Engineer: The target is a DUF2384 domain-containing protein: MQRPVAAAAAAENAVITKATLRAADMLDITARTLALVIGVSEATISRMRRQEFLLERGTKPFELAVLFVRLFRSLDAIVGGDETVARAWLKNPNTTLDGTPLEKILTIAGLVDVIAYLDSRRALV

The starting minibinder is: NLFSEGENGLFSKEQYKSLLEFILGYFSDDPEERRRYLRRRRRRRKKRLTKREFRRIIKGPGNEEEIDEILREL

Folding the sequences together gives this model.
Amino acid sequence: MQRPVAAAAAAENAVITKATLRAADMLDITARTLALVIGVSEATISRMRRQEFLLERGTKPFELAVLFVRLFRSLDAIVGGDETVARAWLKNPNTTLDGTPLEKILTIAGLVDVIAYLDSRRALV
Amino acid sequence: NLFSEGENGLFSKEQYKSLLEFILGYFSDDPEERRRYLRRRRRRRKKRLTKREFRRIIKGPGNEEEIDEILREL
């Protein structure tokens, strides 16, 4: 079976790009902050919203976006879909994370730390 | 807690597949698919945390009272 590699990659890229934007919107994350989280410019975020740019598998922005969406999934599961609580948690200091989650996710190490924090806290229940 | 990208399982094939399935259901443009996904999620609501359990998760060791104060002001 022969499928065009470009077509399959474009579909996956579109799925991750869309999820990244929607997760950011649900968490009330600005384009400026999202750009910093996934390592692109604000202009690139704008192009993504106009469907003029797709995050590309194999690039660092794509990998960071996948991690960001995983963060969203974990947080959403804990708060049961309560956007207000999820947004508040992101903006409030957390001593275990040594800062606010929203500030921590601006680095790769911090993003991974926040994901691990949410996963470990969920397991306690 | 030391790990690198992809080694702690965050990028494992199975975890990535699971994430894609979540995305396709949760963010589906098809109202029927989205409603079906949300119904399955509600059926598992007993795994959803109470407010007390949620507070315990967001409070870190050693600063639980300070975190409570901050959250009350929201």
């Amino acid at each position: 079976m022969q499928r065009p590699v470009a077509a399959a990659a474009a579909a996956e890229n579109a799925v991750i790009t869309k999820a990244t934007l929607r997760a950011a919107d649900m968490l009330d994350i600005t384009a400026r902050t999202l750009a910093l989280v996934i390592g692109v410019s604000e202009a690139t975020i704008s192009r993504m919203r106009r469907q003029e740019f797709l995050l590309e598998r194999g690039t660092k922005p794509f990998e960071l976006a996948v991690l960001f969406v995983r963060l969203f999934r974990s947080l959403d599961a804990i708060v049961g879909g309560d956007e207000t609580v999820a947004r508040a948690w992101l903006k409030n200091p957390n001593t275990t994370l040594d800062g606010t989650p929203l500030e921590k996710i601006l680095t790769i190490a911090g993003l991974v730390d926040v994901i691990a924090y949410l996963d470990s806290r969920r397991a306690l229940v | 807690n030391l790990f690198s990208e992809g080694e702690n399982g965050l990028f494992s094939k199975e975890q990535y597949k699971s994430l894609l399935e979540f995305i396709l259901g949760y963010f589906s443009d098809d109202p029927e698919e989205r409603r079906r996904y949300l119904r399955r999620r509600r059926r598992r609501r007993k795994k959803r945390l109470t407010k007390r359990e949620f507070r315990r998760i967001i409070k870190g060791p050693g600063n639980e009272e300070e975190i409570d104060e901050i959250l009350r002001e929201l």

Analyst: However plausible, the structures and binding effects discussed here are all computed, not measured.

Engineer: The first trial puts methionine in place of both Phe11 and Phe54 in the binder. Phe11, in a loop, touches target Val66 and Leu67; Phe54, in helix 3, touches target Ile78, Val79 and Val85. Would this variant outcompete the starting design?

Analyst: Yes, it is predicted to, and it becomes the incumbent, the design that further substitutions build on. The pose shifts, with Met11 against target Val66 and Arg70, and Met54 against target Val79. Flexible side chains may let the binder settle better, though neither can be credited alone.

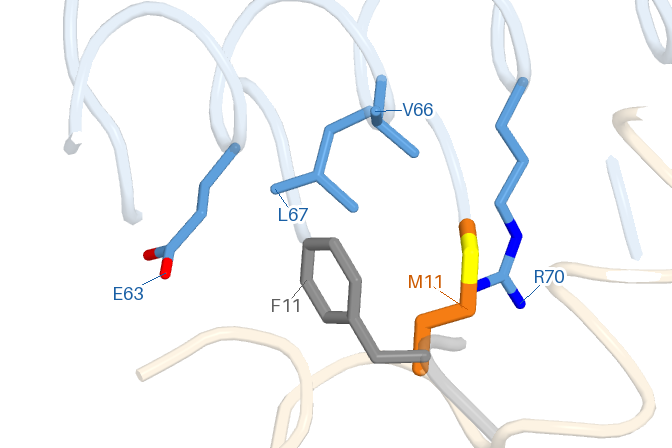
Methionine (orange) in place of binder Phe11 (gray), with target Val66, Leu67 and Arg70 in blue. Only one of the repeated predictions is pictured each time, with dashes for its possible hydrogen bonds; the discussion ignores those that don't recur across predictions.

Engineer: The binder's loop residue Leu2 contacts target Glu63, Val66 and Leu67. Would arginine in its place make binding any different?

Analyst: No, predicted binding is essentially unchanged, and the incumbent stays. Arg2 finds no lasting partner, which suggests the leucine's contacts contribute little.

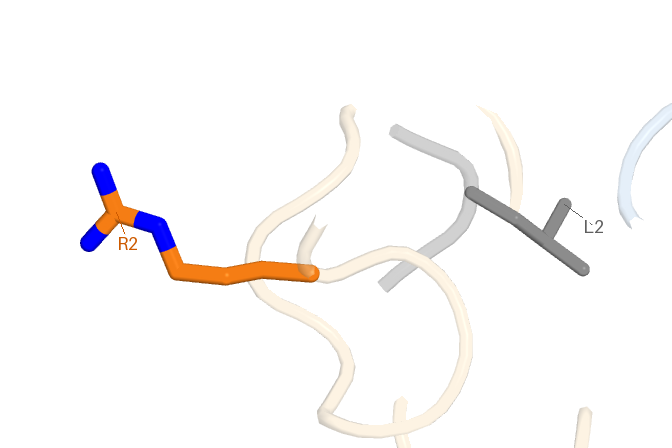
Arginine in place of binder Leu2, with the old binder overlaid on the new pose.

Engineer: Next come serine in place of Asn1, which grazes target Lys60 and Glu63, and glycine in place of Phe22, which extends from helix 1 to target Phe72 and Arg73. Tighter or looser?

Analyst: Far looser, by prediction, with no reliable bound arrangement. Glycine removes an aromatic ring and tends to destabilise helices, so it is the likelier cause, though it is not isolated.

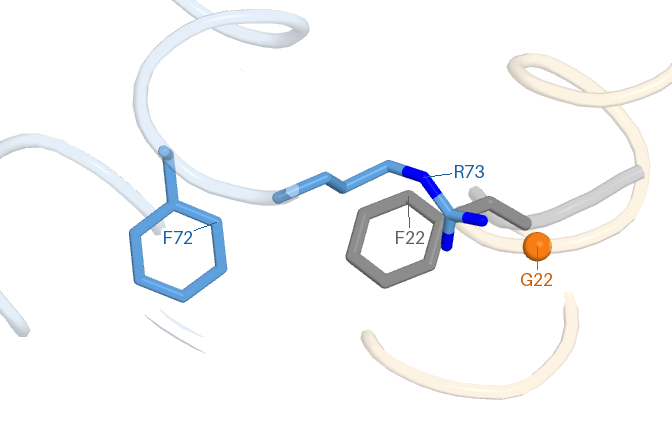
Glycine in place of binder Phe22, with target Phe72 and Arg73.

Engineer: Suppose we put tyrosine in place of that same Phe22, tryptophan in place of Ile58 and isoleucine in place of Arg72. Ile58, in helix 3, brushes target Val85 and Trp89; Arg72, in helix 4, has no steady partner. An upgrade?

Analyst: No, a predicted downgrade. Tyr22 adds a hydrogen bond to target Asp76, and Trp58 meets target Val79, Val85 and Trp89, but the pose shifts and binder Met54 leaves target Val79. The added bulk may displace useful packing.

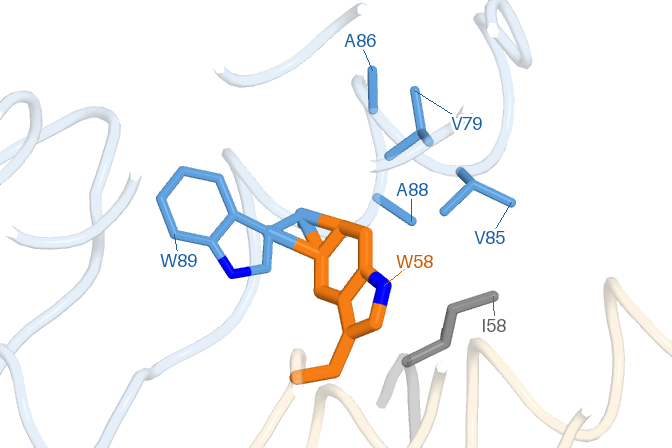
Tryptophan in place of binder Ile58, with target Val79, Val85 and Trp89 and the old binder overlaid on the new pose.

Engineer: What about valine in place of Phe22 with leucine in place of its neighbour Ile23, which rests on target Val15, Ala19 and Val69? Is that worth pursuing?

Analyst: No, it is expected to bind far worse, and no convincing complex emerges. Both replacements are hydrophobic, so this patch probably demands a particular shape as well.

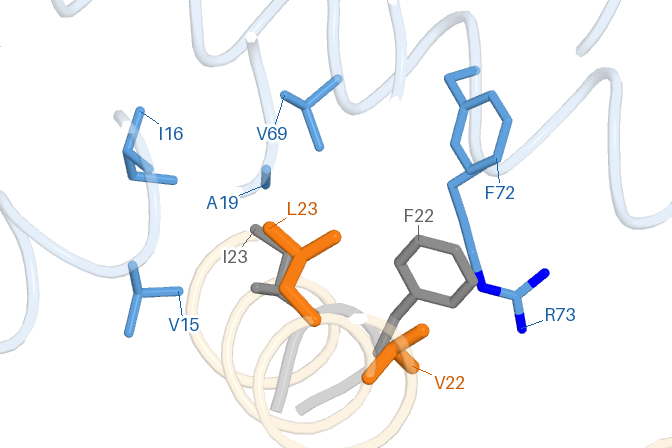
Valine and leucine in place of binder Phe22 and Ile23, with target Val15, Ala19, Val69, Phe72 and Arg73.

Engineer: Does tyrosine in place of Phe22, on its own, favour binding or disfavour it?

Analyst: It disfavours it in the predictions. The ring still lies against target Phe72 and Arg73, so the contacts offer no clear explanation; partly burying the hydroxyl may carry a cost.

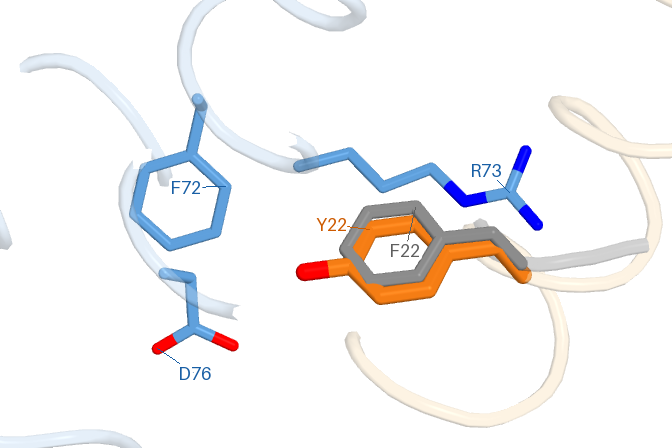
Tyrosine in place of binder Phe22, with target Phe72, Arg73 and Asp76.

Engineer: Would tryptophan in place of Ile23, at the patch formed by target Val15, Ala19 and Val69, outcompete the incumbent?

Analyst: No, it is predicted to lose heavily. The binder has no dependable placement, probably because the indole is too large for the space between these target helices.

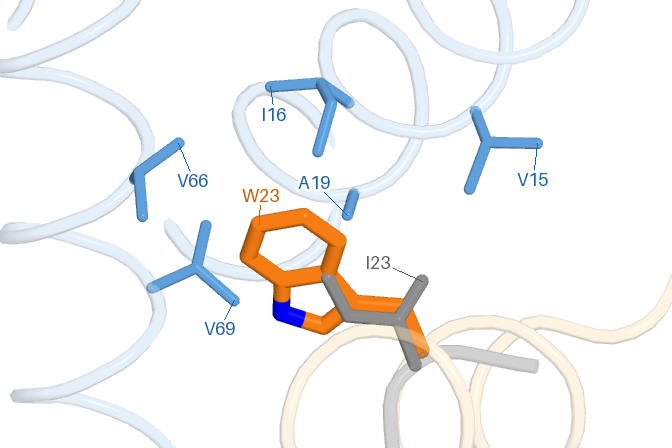
Tryptophan in place of binder Ile23, with target Val15, Ala19 and Val69.

Engineer: Leu49, in a binder loop, only skims target Ile78. Would tyrosine in its place change binding?

Analyst: No, modelled binding is about the same, so the incumbent stands. Tyr49 leans on target Val125, a chain-end residue that may be too mobile to offer much.

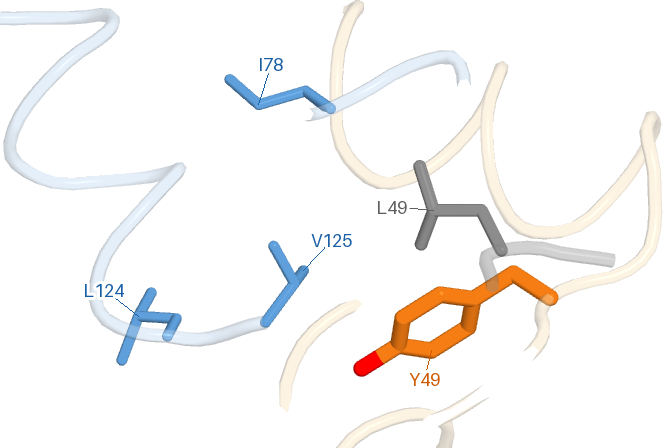
Tyrosine in place of binder Leu49, with target Ile78, Leu124 and Val125.

Engineer: Now take leucine in place of Ile58, which hardly reaches target Val85 and Trp89, and lysine in place of Asn63, a loop residue without steady contact. Tighter or looser?

Analyst: Tighter, as computed, and both enter the incumbent. Leu58 nestles against target Leu75, Ile78 and Trp89, while its backbone hydrogen-bonds to target Trp89 and Tyr117. Binder Lys51 also gains a salt bridge to target Asp82. Lys63 has no steady partner here, so leucine's fit is the likelier, though unproven, cause.

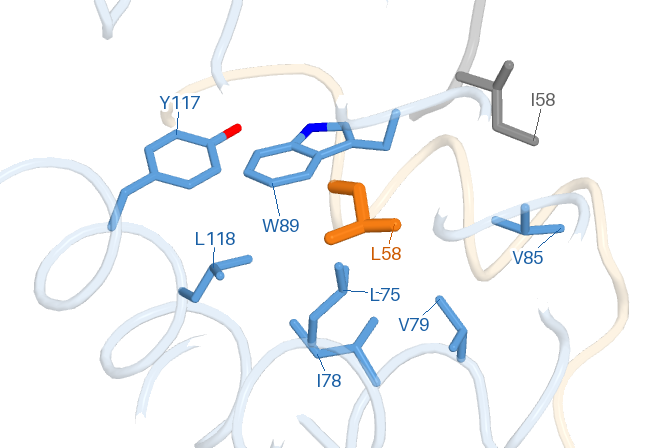
Leucine in place of binder Ile58, with target Leu75, Ile78, Trp89 and Tyr117 and the old binder overlaid on the new pose.

Engineer: Arg42, in binder helix 2, makes no consistent target contact. Would tyrosine in its place be an upgrade?

Analyst: Yes, a predicted upgrade, and it is carried forward. Tyr42 lies over target Asp76 and Gly80, hydrogen-bonding to that aspartate and the backbone of target Gly81. Glycines leave the backbone accessible, which plausibly suits a flat ring with a polar tip.

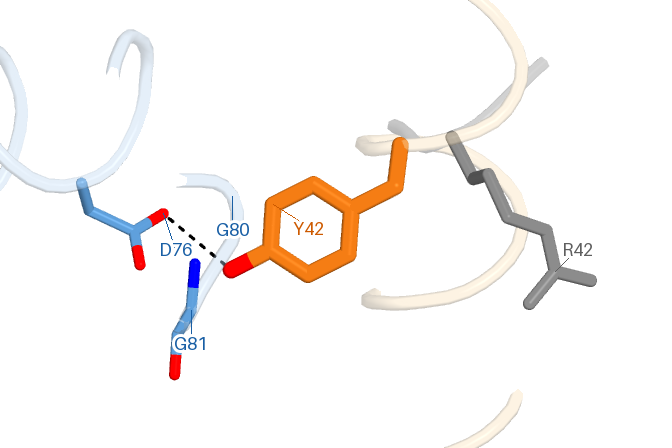
Tyrosine in place of binder Arg42, with target Asp76, Gly80 and Gly81.

Engineer: This trial has proline in place of Arg34, a helix 2 residue grazing target Met26, and glutamate in place of Lys59, in helix 3, whose backbone hydrogen-bonds to target Tyr117. Worth pursuing?

Analyst: No, predicted binding is far worse. Pro34 has no steady contact, Glu59 trades the hydrogen bond for packing against target Trp89, and binder Asp29 loses its salt bridge to target Arg22. Proline may distort the helix, but the charge reversal could matter too.

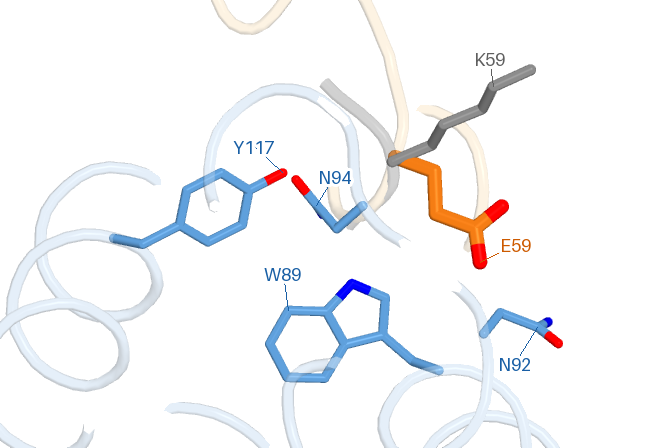
Glutamate in place of binder Lys59, with target Trp89 and Tyr117.

Engineer: In helix 1, Tyr26 touches target Met26, Phe72 and Asp76, while Phe27 sits against target Ala19, Arg22, Ala23 and Phe72. Does tryptophan in place of Tyr26, with glutamine in place of Phe27, favour binding or disfavour it?

Analyst: It strongly disfavours it in the predictions, leaving no trustworthy pose. Glutamine probably fills the largely nonpolar site poorly, and tryptophan may crowd the adjacent one.

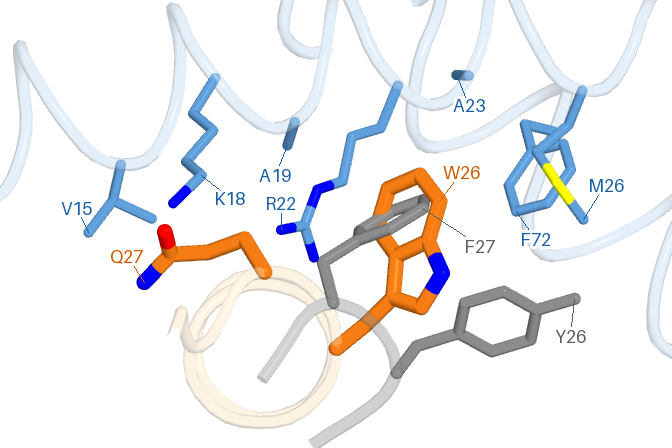
Tryptophan and glutamine in place of binder Tyr26 and Phe27, with target Ala19, Arg22, Ala23, Met26 and Phe72.

Engineer: Arg41, in helix 2, pairs with target Asp76 and hydrogen-bonds to the backbone of target Arg73; Met54 touches target Val79 and Val85. Would tyrosine in place of Arg41, plus lysine in place of Met54, outcompete the incumbent?

Analyst: No, it is expected to lose. Tyr41 makes only glancing contacts, while Lys54 touches target Val79 and hydrogen-bonds to its backbone. Either the lost salt bridge or a charge beside nonpolar residues could be responsible.

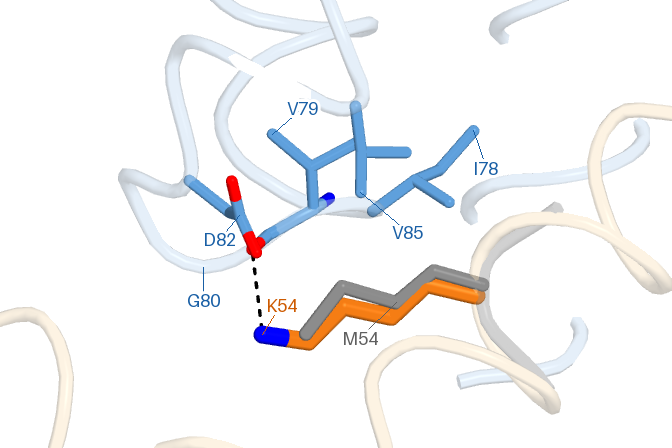
Lysine in place of binder Met54, with target Val79, Asp82 and Val85.

Engineer: Lys51, in helix 3, forms a salt bridge with target Asp82 and rests on target Val85. Would leucine in its place alter binding?

Analyst: Yes, modelled binding weakens. Leu51 scarcely reaches target Val85, and binder Arg55 loses contact with it. The missing charge pair is the likely reason.

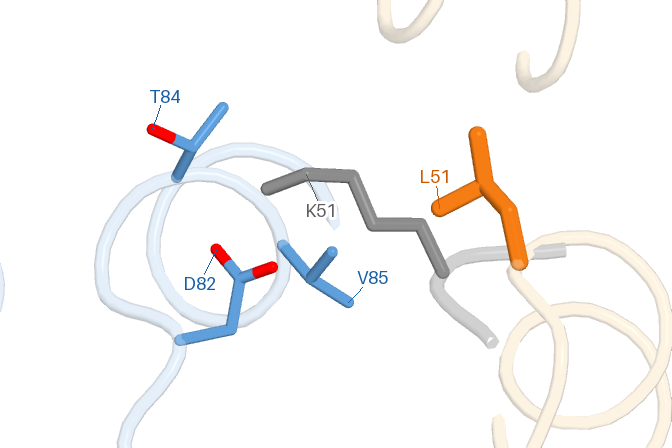
Leucine in place of binder Lys51, with target Asp82, Thr84 and Val85.

Engineer: Consider tyrosine in place of Leu10, phenylalanine in place of Ile23 and tryptophan in place of Met54. Leu10, in a loop, touches target Leu67; the other two occupy their hydrophobic patches as before. Tighter or looser?

Analyst: Much looser, by prediction. The pose shifts, Tyr10 merely grazes target Arg70, and Phe23 lacks isoleucine's contact with target Val15. Trp54 keeps methionine's partners, but binder Lys51 loses its salt bridge. Crowding at binder position 23 would fit the earlier tryptophan result, though any of the three may contribute.

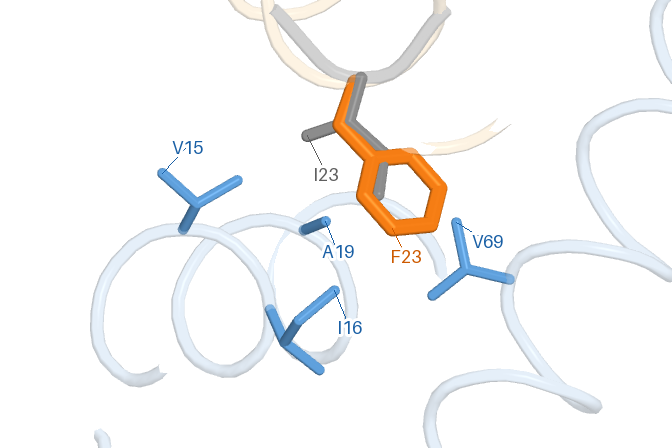
Phenylalanine in place of binder Ile23, with target Val15, Ala19 and Val69.

Engineer: Suppose tyrosine goes in place of Leu10, beside target Leu67, and phenylalanine in place of Met54, beside target Val79 and Val85. An upgrade?

Analyst: No, a computed downgrade. Tyr10 reaches target Leu67 and Val112, but Phe54 retains only target Val85, and the bridge from binder Lys51 to target Asp82 disappears. A rigid ring may seat helix 3 less well, although the tyrosine's share is unknown.

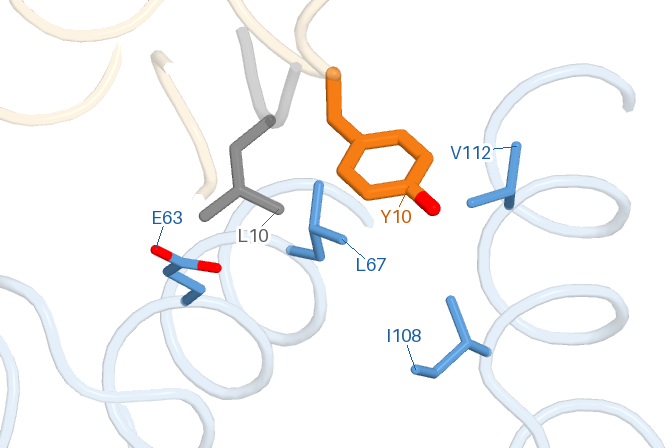
Tyrosine in place of binder Leu10, with target Leu67 and Val112.

Engineer: Next are histidine in place of Leu10, aspartate in place of Leu19 and leucine in place of Arg55. Leu10 touches target Leu67; Leu19, in helix 1, target Val66, Val69, Arg70 and Arg73; and Arg55, in helix 3, target Val85. Worth pursuing?

Analyst: Yes, it is predicted to bind better and becomes the incumbent. Asp19 forms salt bridges with target Arg70 and Arg73, Leu55 stays on target Val85, and His10 has no steady partner. Charge pairing plausibly outweighs the lost hydrophobic contact, but no trial isolates it.

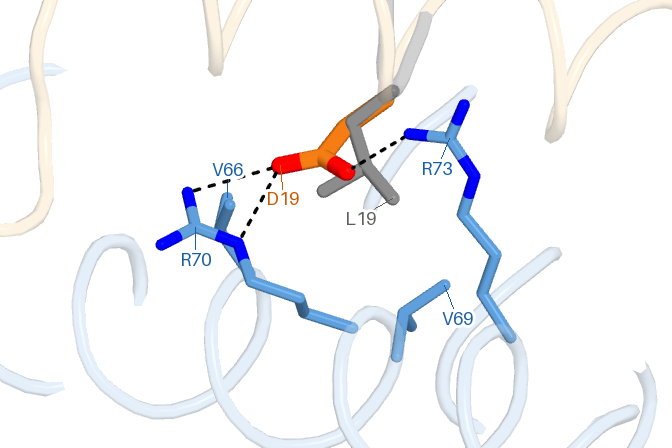
Aspartate in place of binder Leu19, with target Val66, Val69, Arg70 and Arg73.

Engineer: Arg45, in a loop, hydrogen-bonds to the backbone of target Ala77 and Ile78; Ile57, in helix 3, contacts target Ile78, Arg121 and Val125. Would tyrosine in place of Arg45, with tryptophan in place of Ile57, outcompete the incumbent?

Analyst: No, it is expected to lose badly, and no credible pose remains. Tryptophan may overfill its site, while tyrosine may not reproduce arginine's hydrogen bonds.

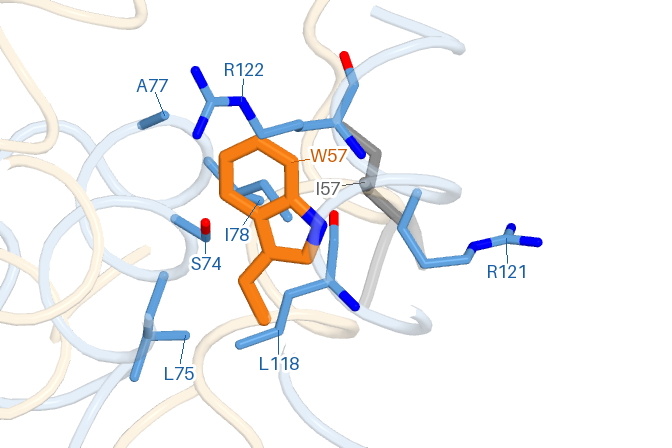
Tryptophan in place of binder Ile57, overlaid on the earlier design's pose, with target Ile78, Leu118 and Arg121.

Engineer: Ser18, in helix 1, hydrogen-bonds to target Arg73, and Tyr42 engages target Asp76, Gly80 and Gly81. Would aspartate in place of Ser18, with arginine in place of Tyr42, change binding?

Analyst: Yes, predicted binding is far weaker. Asp18 hardly meets target Arg73, Arg42 has no lasting contact, and binder Tyr26 loses its hydrogen bond to target Asp76. Undoing the helpful tyrosine probably explains at least part of the drop.

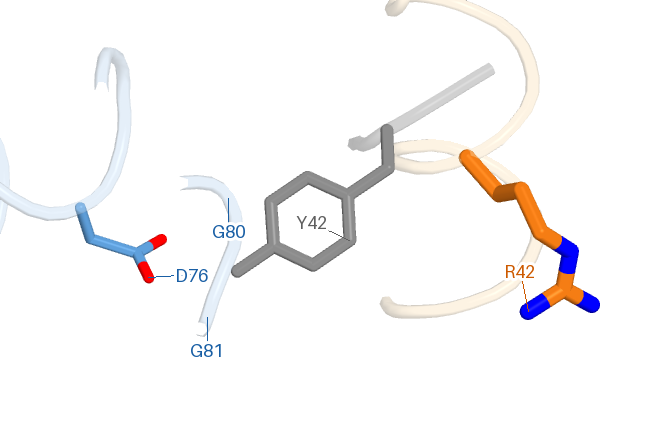
Arginine in place of binder Tyr42, with target Asp76, Gly80 and Gly81.

Engineer: Which design is best overall?

Analyst: The incumbent, which has a confidently modelled interface and is predicted to bind far better than the start. It carries His10, Met11, Asp19, Tyr42, Met54, Leu55, Leu58 and Lys63: NLFSEGENGHMSKEQYKSDLEFILGYFSDDPEERRRYLRRRYRRRKKRLTKREMLRILKGPGKEEEIDEILREL

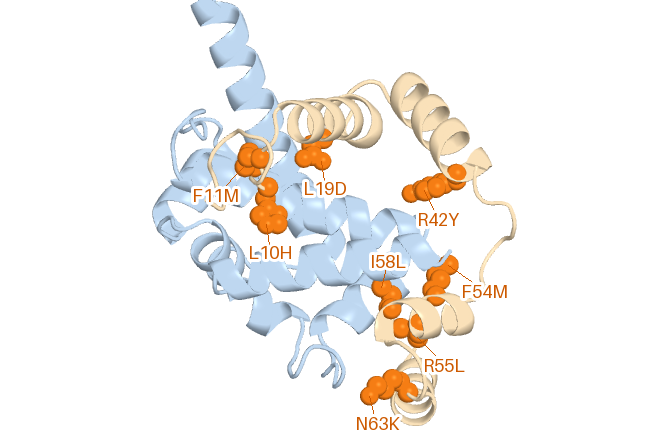
The final complex, with the target pale blue, the binder pale orange and side chains that differ from the start as orange spheres.

Engineer: What does this target want from a binder?

Analyst: The predictions favour two closely fitted hydrophobic patches. On binder helix 1, Phe22, Tyr26 and Phe27 gather aromatic rings around target Phe72, while compact Ile23 fits against target Ala19 and Val69. On helix 3, the nonaromatic Met54, Ile57 and Leu58 cover target Ile78, Val79, Val85 and Trp89.

Around these, they favour matched polar groups: binder Asp19 for target Arg70 and Arg73, binder Arg41 and Tyr42 for target Asp76, and binder Lys51 for target Asp82. They argue against enlarging binder Ile23, adding a hydroxyl to Phe22 or removing the charge of Lys51. Less directly, the combined substitutions warn against small residues at binder position 22, a polar one at 27, proline in helix 2 and bulky aromatics on the contact face of helix 3.